The target was a DUF4919 domain-containing protein from Cytophagales bacterium WSM2-2.

Target sequence: MNINELSDNELNIFQQVISLCGTMEEKSKQLKDSGTFDKYREIHNQYLRLINTTEDKEEFNEALKRLIFLNWYHMMEPSCFTGLWELDGDTIHESYLHLNDYLKTNKADGELKWMVSYYSHNDWTILLYSEKEMPELTAFVKSVDRTKSHLPDKDVLAKTMIDRGQMGKYFASM

Starting binder: MEFDLKKGIPKNGFGRAPAYKGVIILEIAIDDDENPYEVVKEILEENGLSIDDYKVDIREYDQKGKRYLFVNLY

Co-folded model of the target and the binder:
């Protein structure tokens, strides 16, 4: 499954999430009972599988960005808004190992760097996984100036975030 | 740890996880007169855990007069 097929599947699941009516409790029950949380958990795992199997560097980079976004976002907003619940901790951990290697080998582009800087406003979301084993990622997160948003201008986000899963929807609405 | 939907469903990274999996996420509906911190403390105690062992991030949402918590214990 390539990045475009994954994106389509993710957005179909996310459409099910945003179309629900009811209270937060009622929505959460519907998402659990319909298996939507299980489906999104599988999408998260499939992004990691793509990272581990693809030979396309652009596909690798995009999948990593989306994977790290989902790791952060599931800790930031209730599951009835995101569809993200009970993500696999091993998948989260391995995704941060890839990010650490990217920082260690200077492969992280400017976009990935501003995204990780933005997530670092809630530094504990990353440090919980990174602090024992991932010195480059830990140093990066600790160095972030938390008085700055790190976000590009809204016009840049609107242009660059088209068709990029829930990550794209999130940053395009900023 | 297992909760019904009224009290949240905290299955991610619960209690026995290594440090890298040690996050507990709770989604809890609470009554108007309940204190968020005390509800979280009670849930942890019912599961053999102490809130004093965690850093606590609690976010509150109000939807049509109903109160909801989104909790990270880390």
């Amino acid at each position: 499954m390539n990045i475009n097929e994954l994106s389509d599947n993710e957005l179909n699941i996310f459409q099910q999430v945003i179309s629900l009516c009811g209270t937060m409790e009622e929505k959460s029950k519907q998402l659990k009972d319909s298996g939507t949380f299980d489906k999104y958990r599988e999408i998260h795992n499939q992004y990691l599988r793509l990272i581990n199997t693809t030979e396309d560097k652009e596909e690798f980079n995009e999948a990593l960005k989306r994977l790290i976004f989902l790791n952060w976002y599931h800790m930031m907003e209730p599951s009835c808004f995101t569809g993200l619940w009970e993500l696999d901790g091993d998948t989260i951990h391995e995704s941060y190992l890839h990010l650490n290697d990217y920082l260690k080998t200077n492969k992280a582009d400017g976009e990935l760097k501003w995204m990780v800087s933005y997530y670092s406003h809630n530094d504990w979301t990353i440090l919980l996984y990174s602090e024992k084993e991932m010195p480059e990622l830990t140093a990066f997160v600790k160095s972030v100036d938390r008085t700055k948003s790190h976000l590009p201008d809204k016009d840049v986000l609107a242009k660059t975030m088209i068709d990029r899963g829930q990550m794209g929807k999130y940053f395009a609405s900023m | 740890m297992e909760f019904d939907l009224k009290k949240g469903i905290p299955k991610n990274g619960f209690g026995r996880a290594p440090a890298y999996k040690g996050v507990i996420i709770l989604e809890i509906a609470i009554d108007d007169d309940e204190n968020p911190y005390e509800v979280v403390k009670e849930i942890l105690e019912e599961n053999g855990l102490s809130i004093d062992d965690y850093k606590v991030d609690i976010r509150e949402y109000d939807q049509k007069g109903k109160r909801y918590l989104f909790v990270n214990l880390y």

All structures and effects on binding described here were estimated by modeling, and none was tested experimentally.

Trial 1 made the substitution A19L, which seemed to leave predicted affinity where it was. Neither alanine nor leucine at this position in the binder's first strand held a steady contact with the target, so the extra hydrophobic bulk apparently had nothing to bind. A few contacts formed elsewhere, including a salt bridge from binder K21 to target E133, without a net benefit. The starting design remained the incumbent.

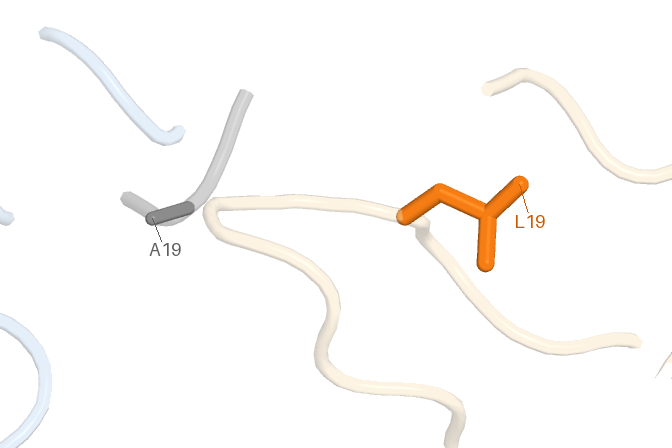
A19L is shown with the old binder laid onto the new pose, the old side chain gray and the new one orange; target residues, blue in these close-ups, were too distant to draw. Throughout, dashed lines are the polar contacts of just the one model drawn; the description keeps to bonds found in a majority of the models.

Trial 2 was Y68F, and its predicted binding outlook was neutral. In the binder's fourth strand, tyrosine had rested against target M24 and E25, whereas phenylalanine met M24 and P78. The ring kept its place beside the methionine, suggesting that the hydroxyl added little in this pose. The substitution was not kept.

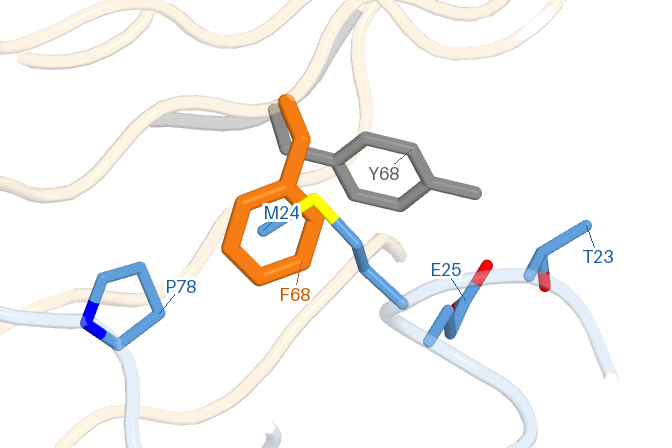
Y68F is shown with target T23, M24, E25 and P78.

Trial 3 introduced P18K, for which the prediction, in a word, was better. Proline in the first strand had made no lasting target contact, but lysine lay against target E86 and formed a salt bridge with it. The pose also shifted: binder F14 reached target M24 and E25, and binder R16 hydrogen-bonded to the backbone of target H74, while binder Y20 left target H93 and Y129. The gain may have come from the charge pairing, from removing a proline that suits a strand poorly, or from the new pose. This design became the incumbent.

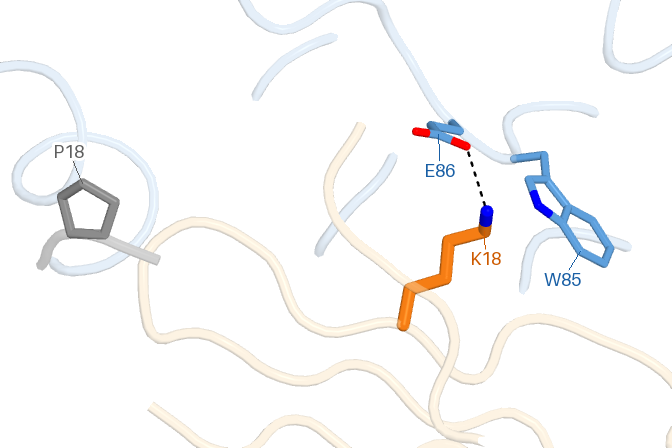
P18K is shown with target W85 and E86, the old binder laid onto the new pose.

In trial 4, F70T appeared to leave predicted affinity far lower. The fourth-strand phenylalanine had covered target M76, E77 and P78, and threonine reached only P78. A broad nonpolar ring can lie across several consecutive residues, and the short, polar replacement probably left much of that surface uncovered. F70 was retained.

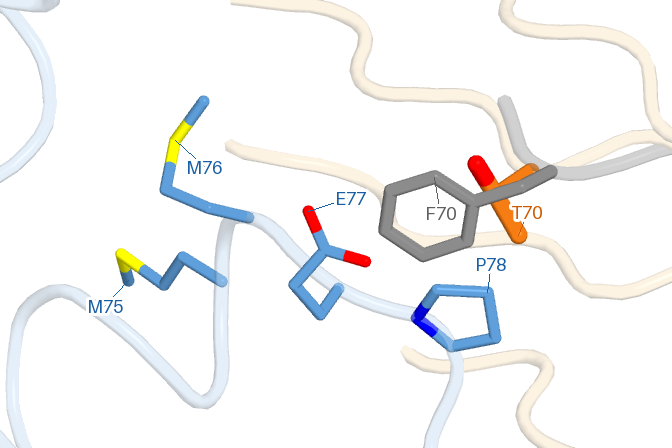
F70T is shown with target M75, M76, E77 and P78.

Trial 5 combined F14W and R16Q, and the modeled outlook for binding was positive. At binder loop position 14, phenylalanine had touched target M24 and E25, while the larger tryptophan lay along E25 and S28 of the same helix. In the first strand, arginine had hydrogen-bonded to the backbone of target H74, E77 and W85. Glutamine bonded to target S79 instead and stayed against W85.

Binder K18 now took up the backbone bonds to target H74 and W85, and binder Y20 gained a hydrogen bond to H74. The shorter glutamine may have made room for the lysine, but neither substitution could be credited alone. Both joined P18K in the incumbent.

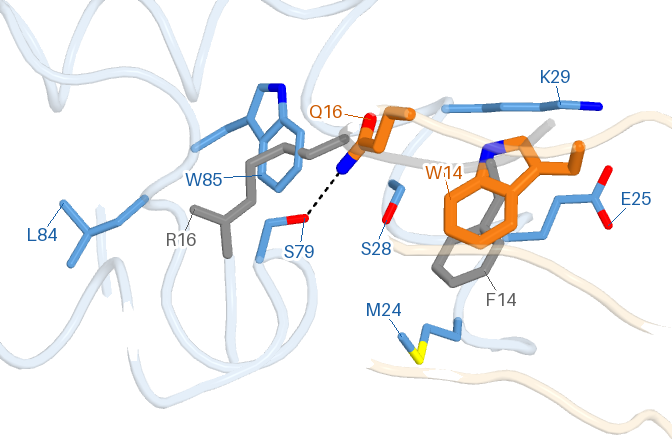
F14W and R16Q are shown with target M24, E25, S28, K29, S79, L84 and W85.

Trial 6 paired A17I with R59W, and the prediction could be summed up as worse. First-strand position 17 only grazed the target, at W85 with alanine and at E86 with isoleucine. In the third strand, R59 had formed a salt bridge with target E77 and a hydrogen bond to the backbone of M76, whereas tryptophan found no stable partner. Binder Q16 and K18 also lost their bonds to target S79 and W85, respectively. Removing a well-paired positive charge was a plausible cause, although A17I could have disturbed its neighbors. Both substitutions were dropped.

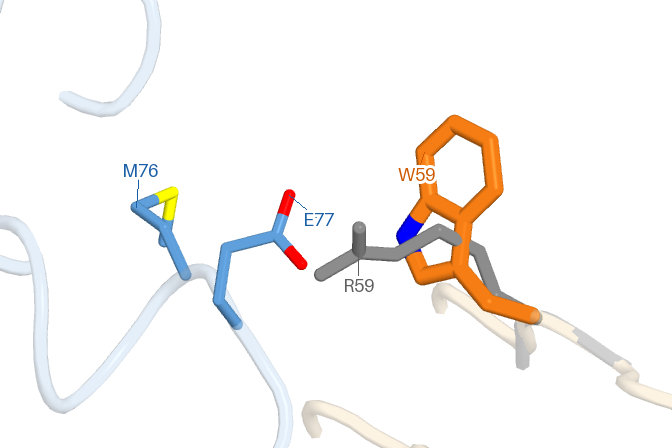
R59W is shown with target M76 and E77.

Trial 7 tested Q63E, which seemed not to move predicted affinity. Glutamine and glutamate at this third-strand position both sat against target T23 and M24 and hydrogen-bonded to the M24 backbone. Their similar shapes and shared ability to accept a hydrogen bond likely made them interchangeable here. The incumbent kept Q63.

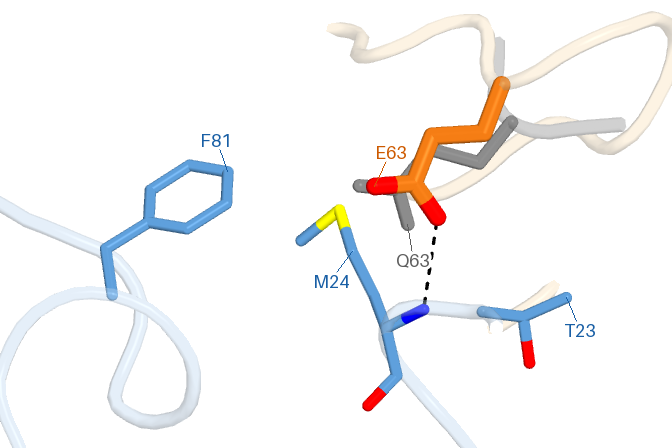
Q63E is shown with target T23, M24 and F81.

Trial 8 brought together Q16E and N72Q, with a neutral outlook for computed binding. Binder residue 16 stayed against target W85 but exchanged its hydrogen bond to S79 for a salt bridge with K32. In the fourth strand, glutamine preserved the asparagine's bond to the backbone of target M75 and its contact with W124. Binder I25 and F70 lost touch with target M75. The gains and losses may have balanced, and the pair was not adopted.

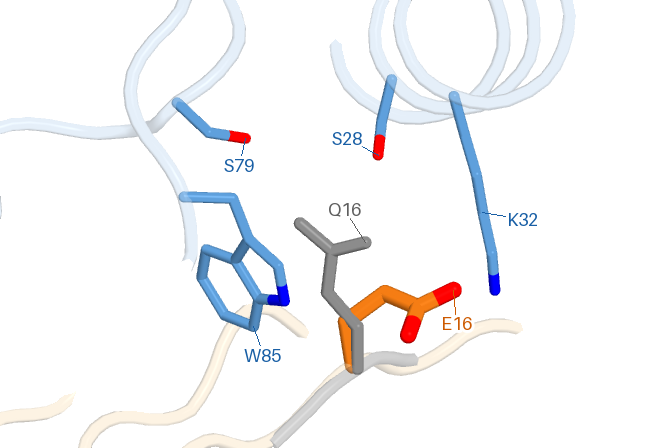
Q16E is shown with target S28, K32, S79 and W85.

Trial 9 made W14K and F70M, and the one-word prediction was worse. Lysine in the binder loop still touched target E25 but lost the tryptophan's contact with S28, and it formed no salt bridge. Methionine at binder position 70 kept target E77 and P78 but gave up M75 and M76. The salt bridge from binder R59 to target E77 also disappeared. Flexible chains probably covered these surfaces less well than rings, in line with F70T, though the cost could not be divided between the two substitutions. Neither was carried forward.

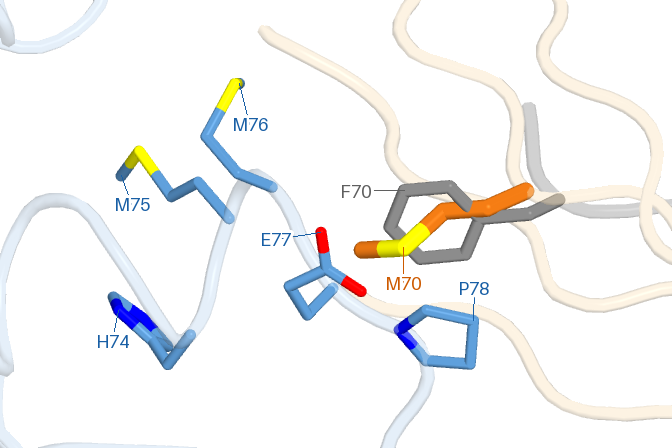
F70M is shown with target H74, M75, M76, E77 and P78.

In trial 10, I9V appeared to leave modeled affinity unchanged. This binder loop position had no persistent target contact with either residue, and the loss of one methyl group was apparently easy to accommodate. The incumbent stood.

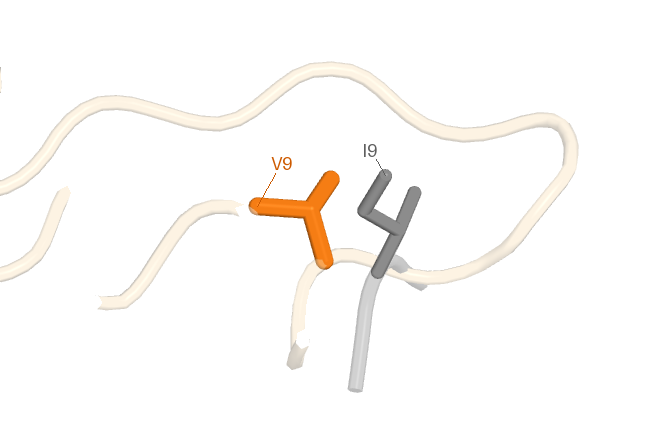
I9V is shown with no target residue near enough to draw.

Trial 11 was F3K, and its predicted binding outlook was strongly negative. Neither side chain, in a loop near the binder's N terminus, steadily touched the target. Even so, binder K18 and Y20 lost their hydrogen bonds to target H74, and Y20 lost its bond to the backbone of target L87. Direct contacts at position 3 could not explain this. The phenylalanine may have supported the binder's own fold, a role a charged lysine would fill poorly. F3 stayed.

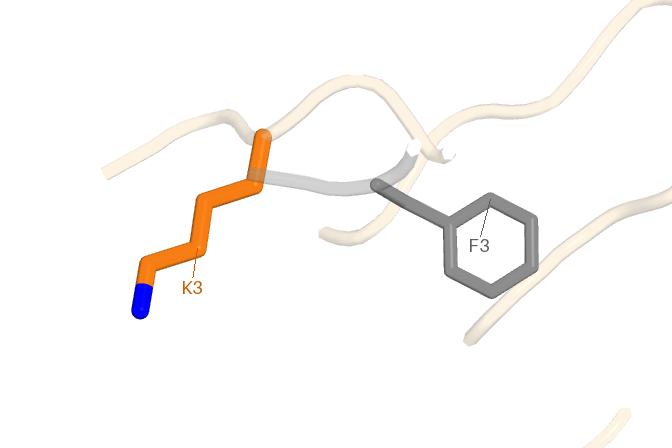
F3K is shown with the old binder laid onto the new pose and no target residue within drawing range.

Trial 12 introduced I28L, and the prediction came down to one word: neutral. Neither isomer at this second-strand position engaged the target consistently. The swap preserved size and hydrophobicity, which presumably sufficed for the binder's own packing. It was not retained.

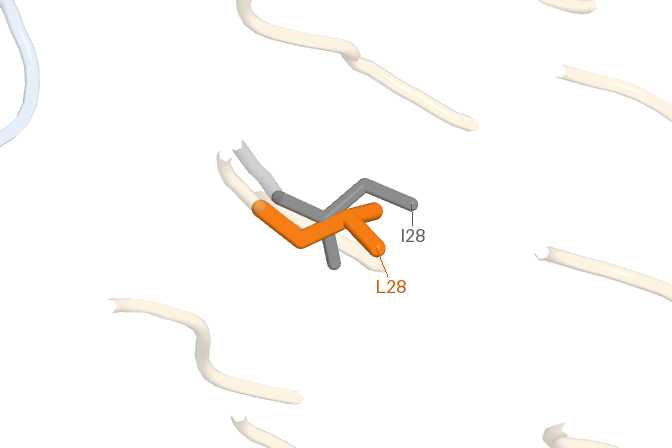
I28L is shown without target residues, as none lay close enough.

Trial 13 tested Y20T, which seemed to leave predicted affinity about where it was. The first-strand tyrosine had nestled against target H74, M75 and I92, with hydrogen bonds to H74 and the backbone of L87. Threonine merely brushed target M75, L128 and Y129. The contacts did not explain why so large a loss was tolerated, a reminder that a well-connected residue need not be essential. The incumbent kept Y20.

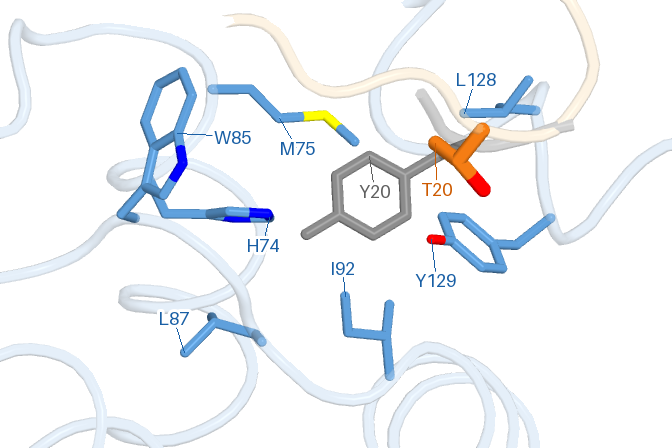
Y20T is shown with target H74, M75, W85, L87, I92, L128 and Y129.

For K64A, in trial 14, the computed binding outlook was neutral. Lysine in this binder loop had leaned on target T23, and alanine touched both G22 and T23, so the long charged side chain seemed dispensable. Nearby, binder Q63 traded its bond to the backbone of target M24 for one to K27, and binder Y68 lost its bond to target T23. The incumbent was unchanged.

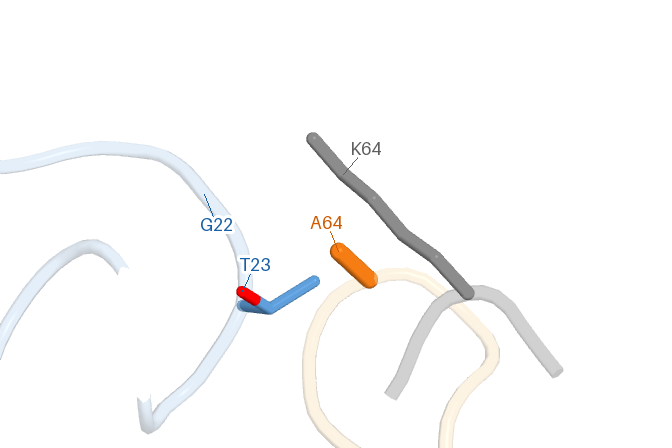
K64A is shown with target G22 and T23.

Trial 15 made Y74W, and the prediction was best summed up as neutral. At the end of the binder's fourth strand, both aromatic residues lay against target W124. The larger ring found no additional partner, which may be why it offered no advantage. Tyrosine was kept.

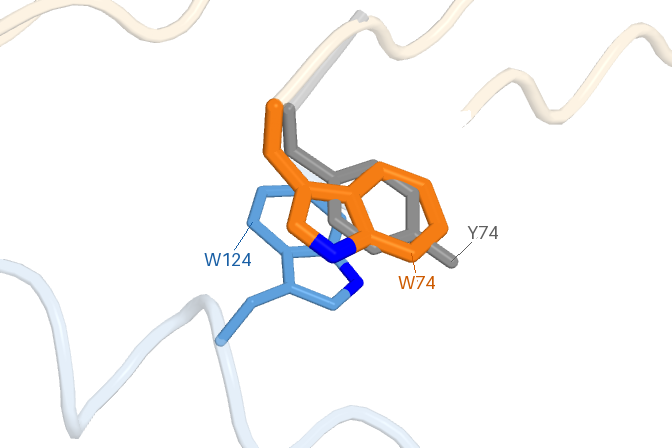
Y74W is shown with target W124.

In trial 16, W14Y appeared to leave expected affinity at the same level. Tyrosine in the binder loop contacted target M24 and E25, where tryptophan had contacted E25 and S28. The backbone of binder G13 and G15 gained hydrogen bonds to target K32, while binder Y68 lost its hold on target T23. Either ring seemed able to cover this helix, and W14 remained.

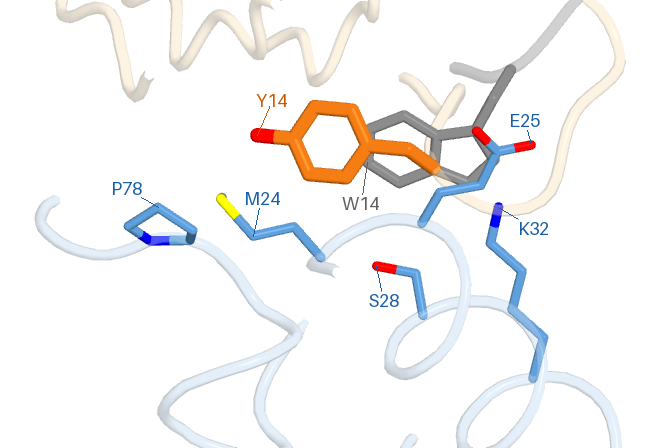
W14Y is shown with target M24, E25, S28, K32 and P78, the old binder laid onto the new pose.

Trial 17 combined Q16A and K21G, with a strongly negative predicted outlook for binding. Alanine lost the glutamine's hydrogen bond to target S79 and only skimmed W85 and E86. Glycine, in the loop after the binder's first strand, lost the lysine's contacts with target L128 and Y129. The pose shifted, and binder K18 no longer bonded to the backbone of target H74 or W85. Shortening side chains at both ends of the strand may have loosened its grip, but their separate effects were unknown. Both substitutions were rejected.

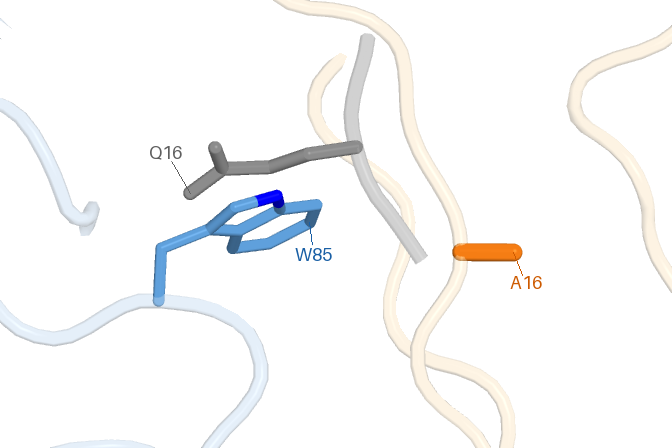
Q16A is shown with target W85, the old binder laid onto the new pose.

The best design overall was the incumbent from trial 5, carrying F14W, R16Q and P18K. It was predicted to bind far better than the starting design, and its interface was modeled with confidence.

Final binder: MEFDLKKGIPKNGWGQAKAYKGVIILEIAIDDDENPYEVVKEILEENGLSIDDYKVDIREYDQKGKRYLFVNLY

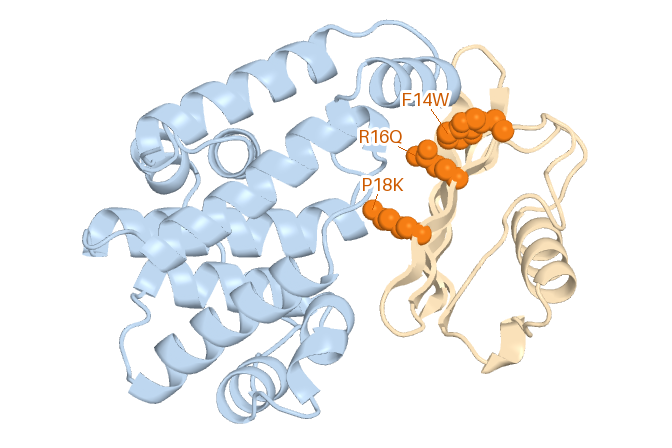
The final complex is shown with the target pale blue, the binder pale orange and the side chains that differ from the start as orange spheres.

Against this target, the predictions favored a binder that covered the stretch from H74 to S79 and reached W85 with polar side chains. The clearest single-position preferences were phenylalanine at binder position 70, lying across target M75 to P78, and lysine at binder position 18. That lysine first paired with target E86, but in the final design it bonded to the backbone of H74 and W85.

Evidence involving paired substitutions also favored tryptophan or tyrosine at binder position 14 against the helix bearing target E25, and glutamine or glutamate at 16 beside target W85. Less directly, it supported keeping binder R59 opposite target E77 and binder K21 against target L128 and Y129. Binder E27 bonded to target S79 and binder Y61 covered target P78 and F81, but neither was varied. Binder positions 20, 63, 64, 68, 72 and 74 tolerated the replacements tried.

The predictions disfavored a small polar residue at binder position 70, and the paired changes that removed the rings at 14 and 70, stripped the side chains at 16 and 21, or put bulky hydrophobic residues at 17 and 59. They also strongly disfavored lysine in place of binder F3, even though that position had no steady contact with the target.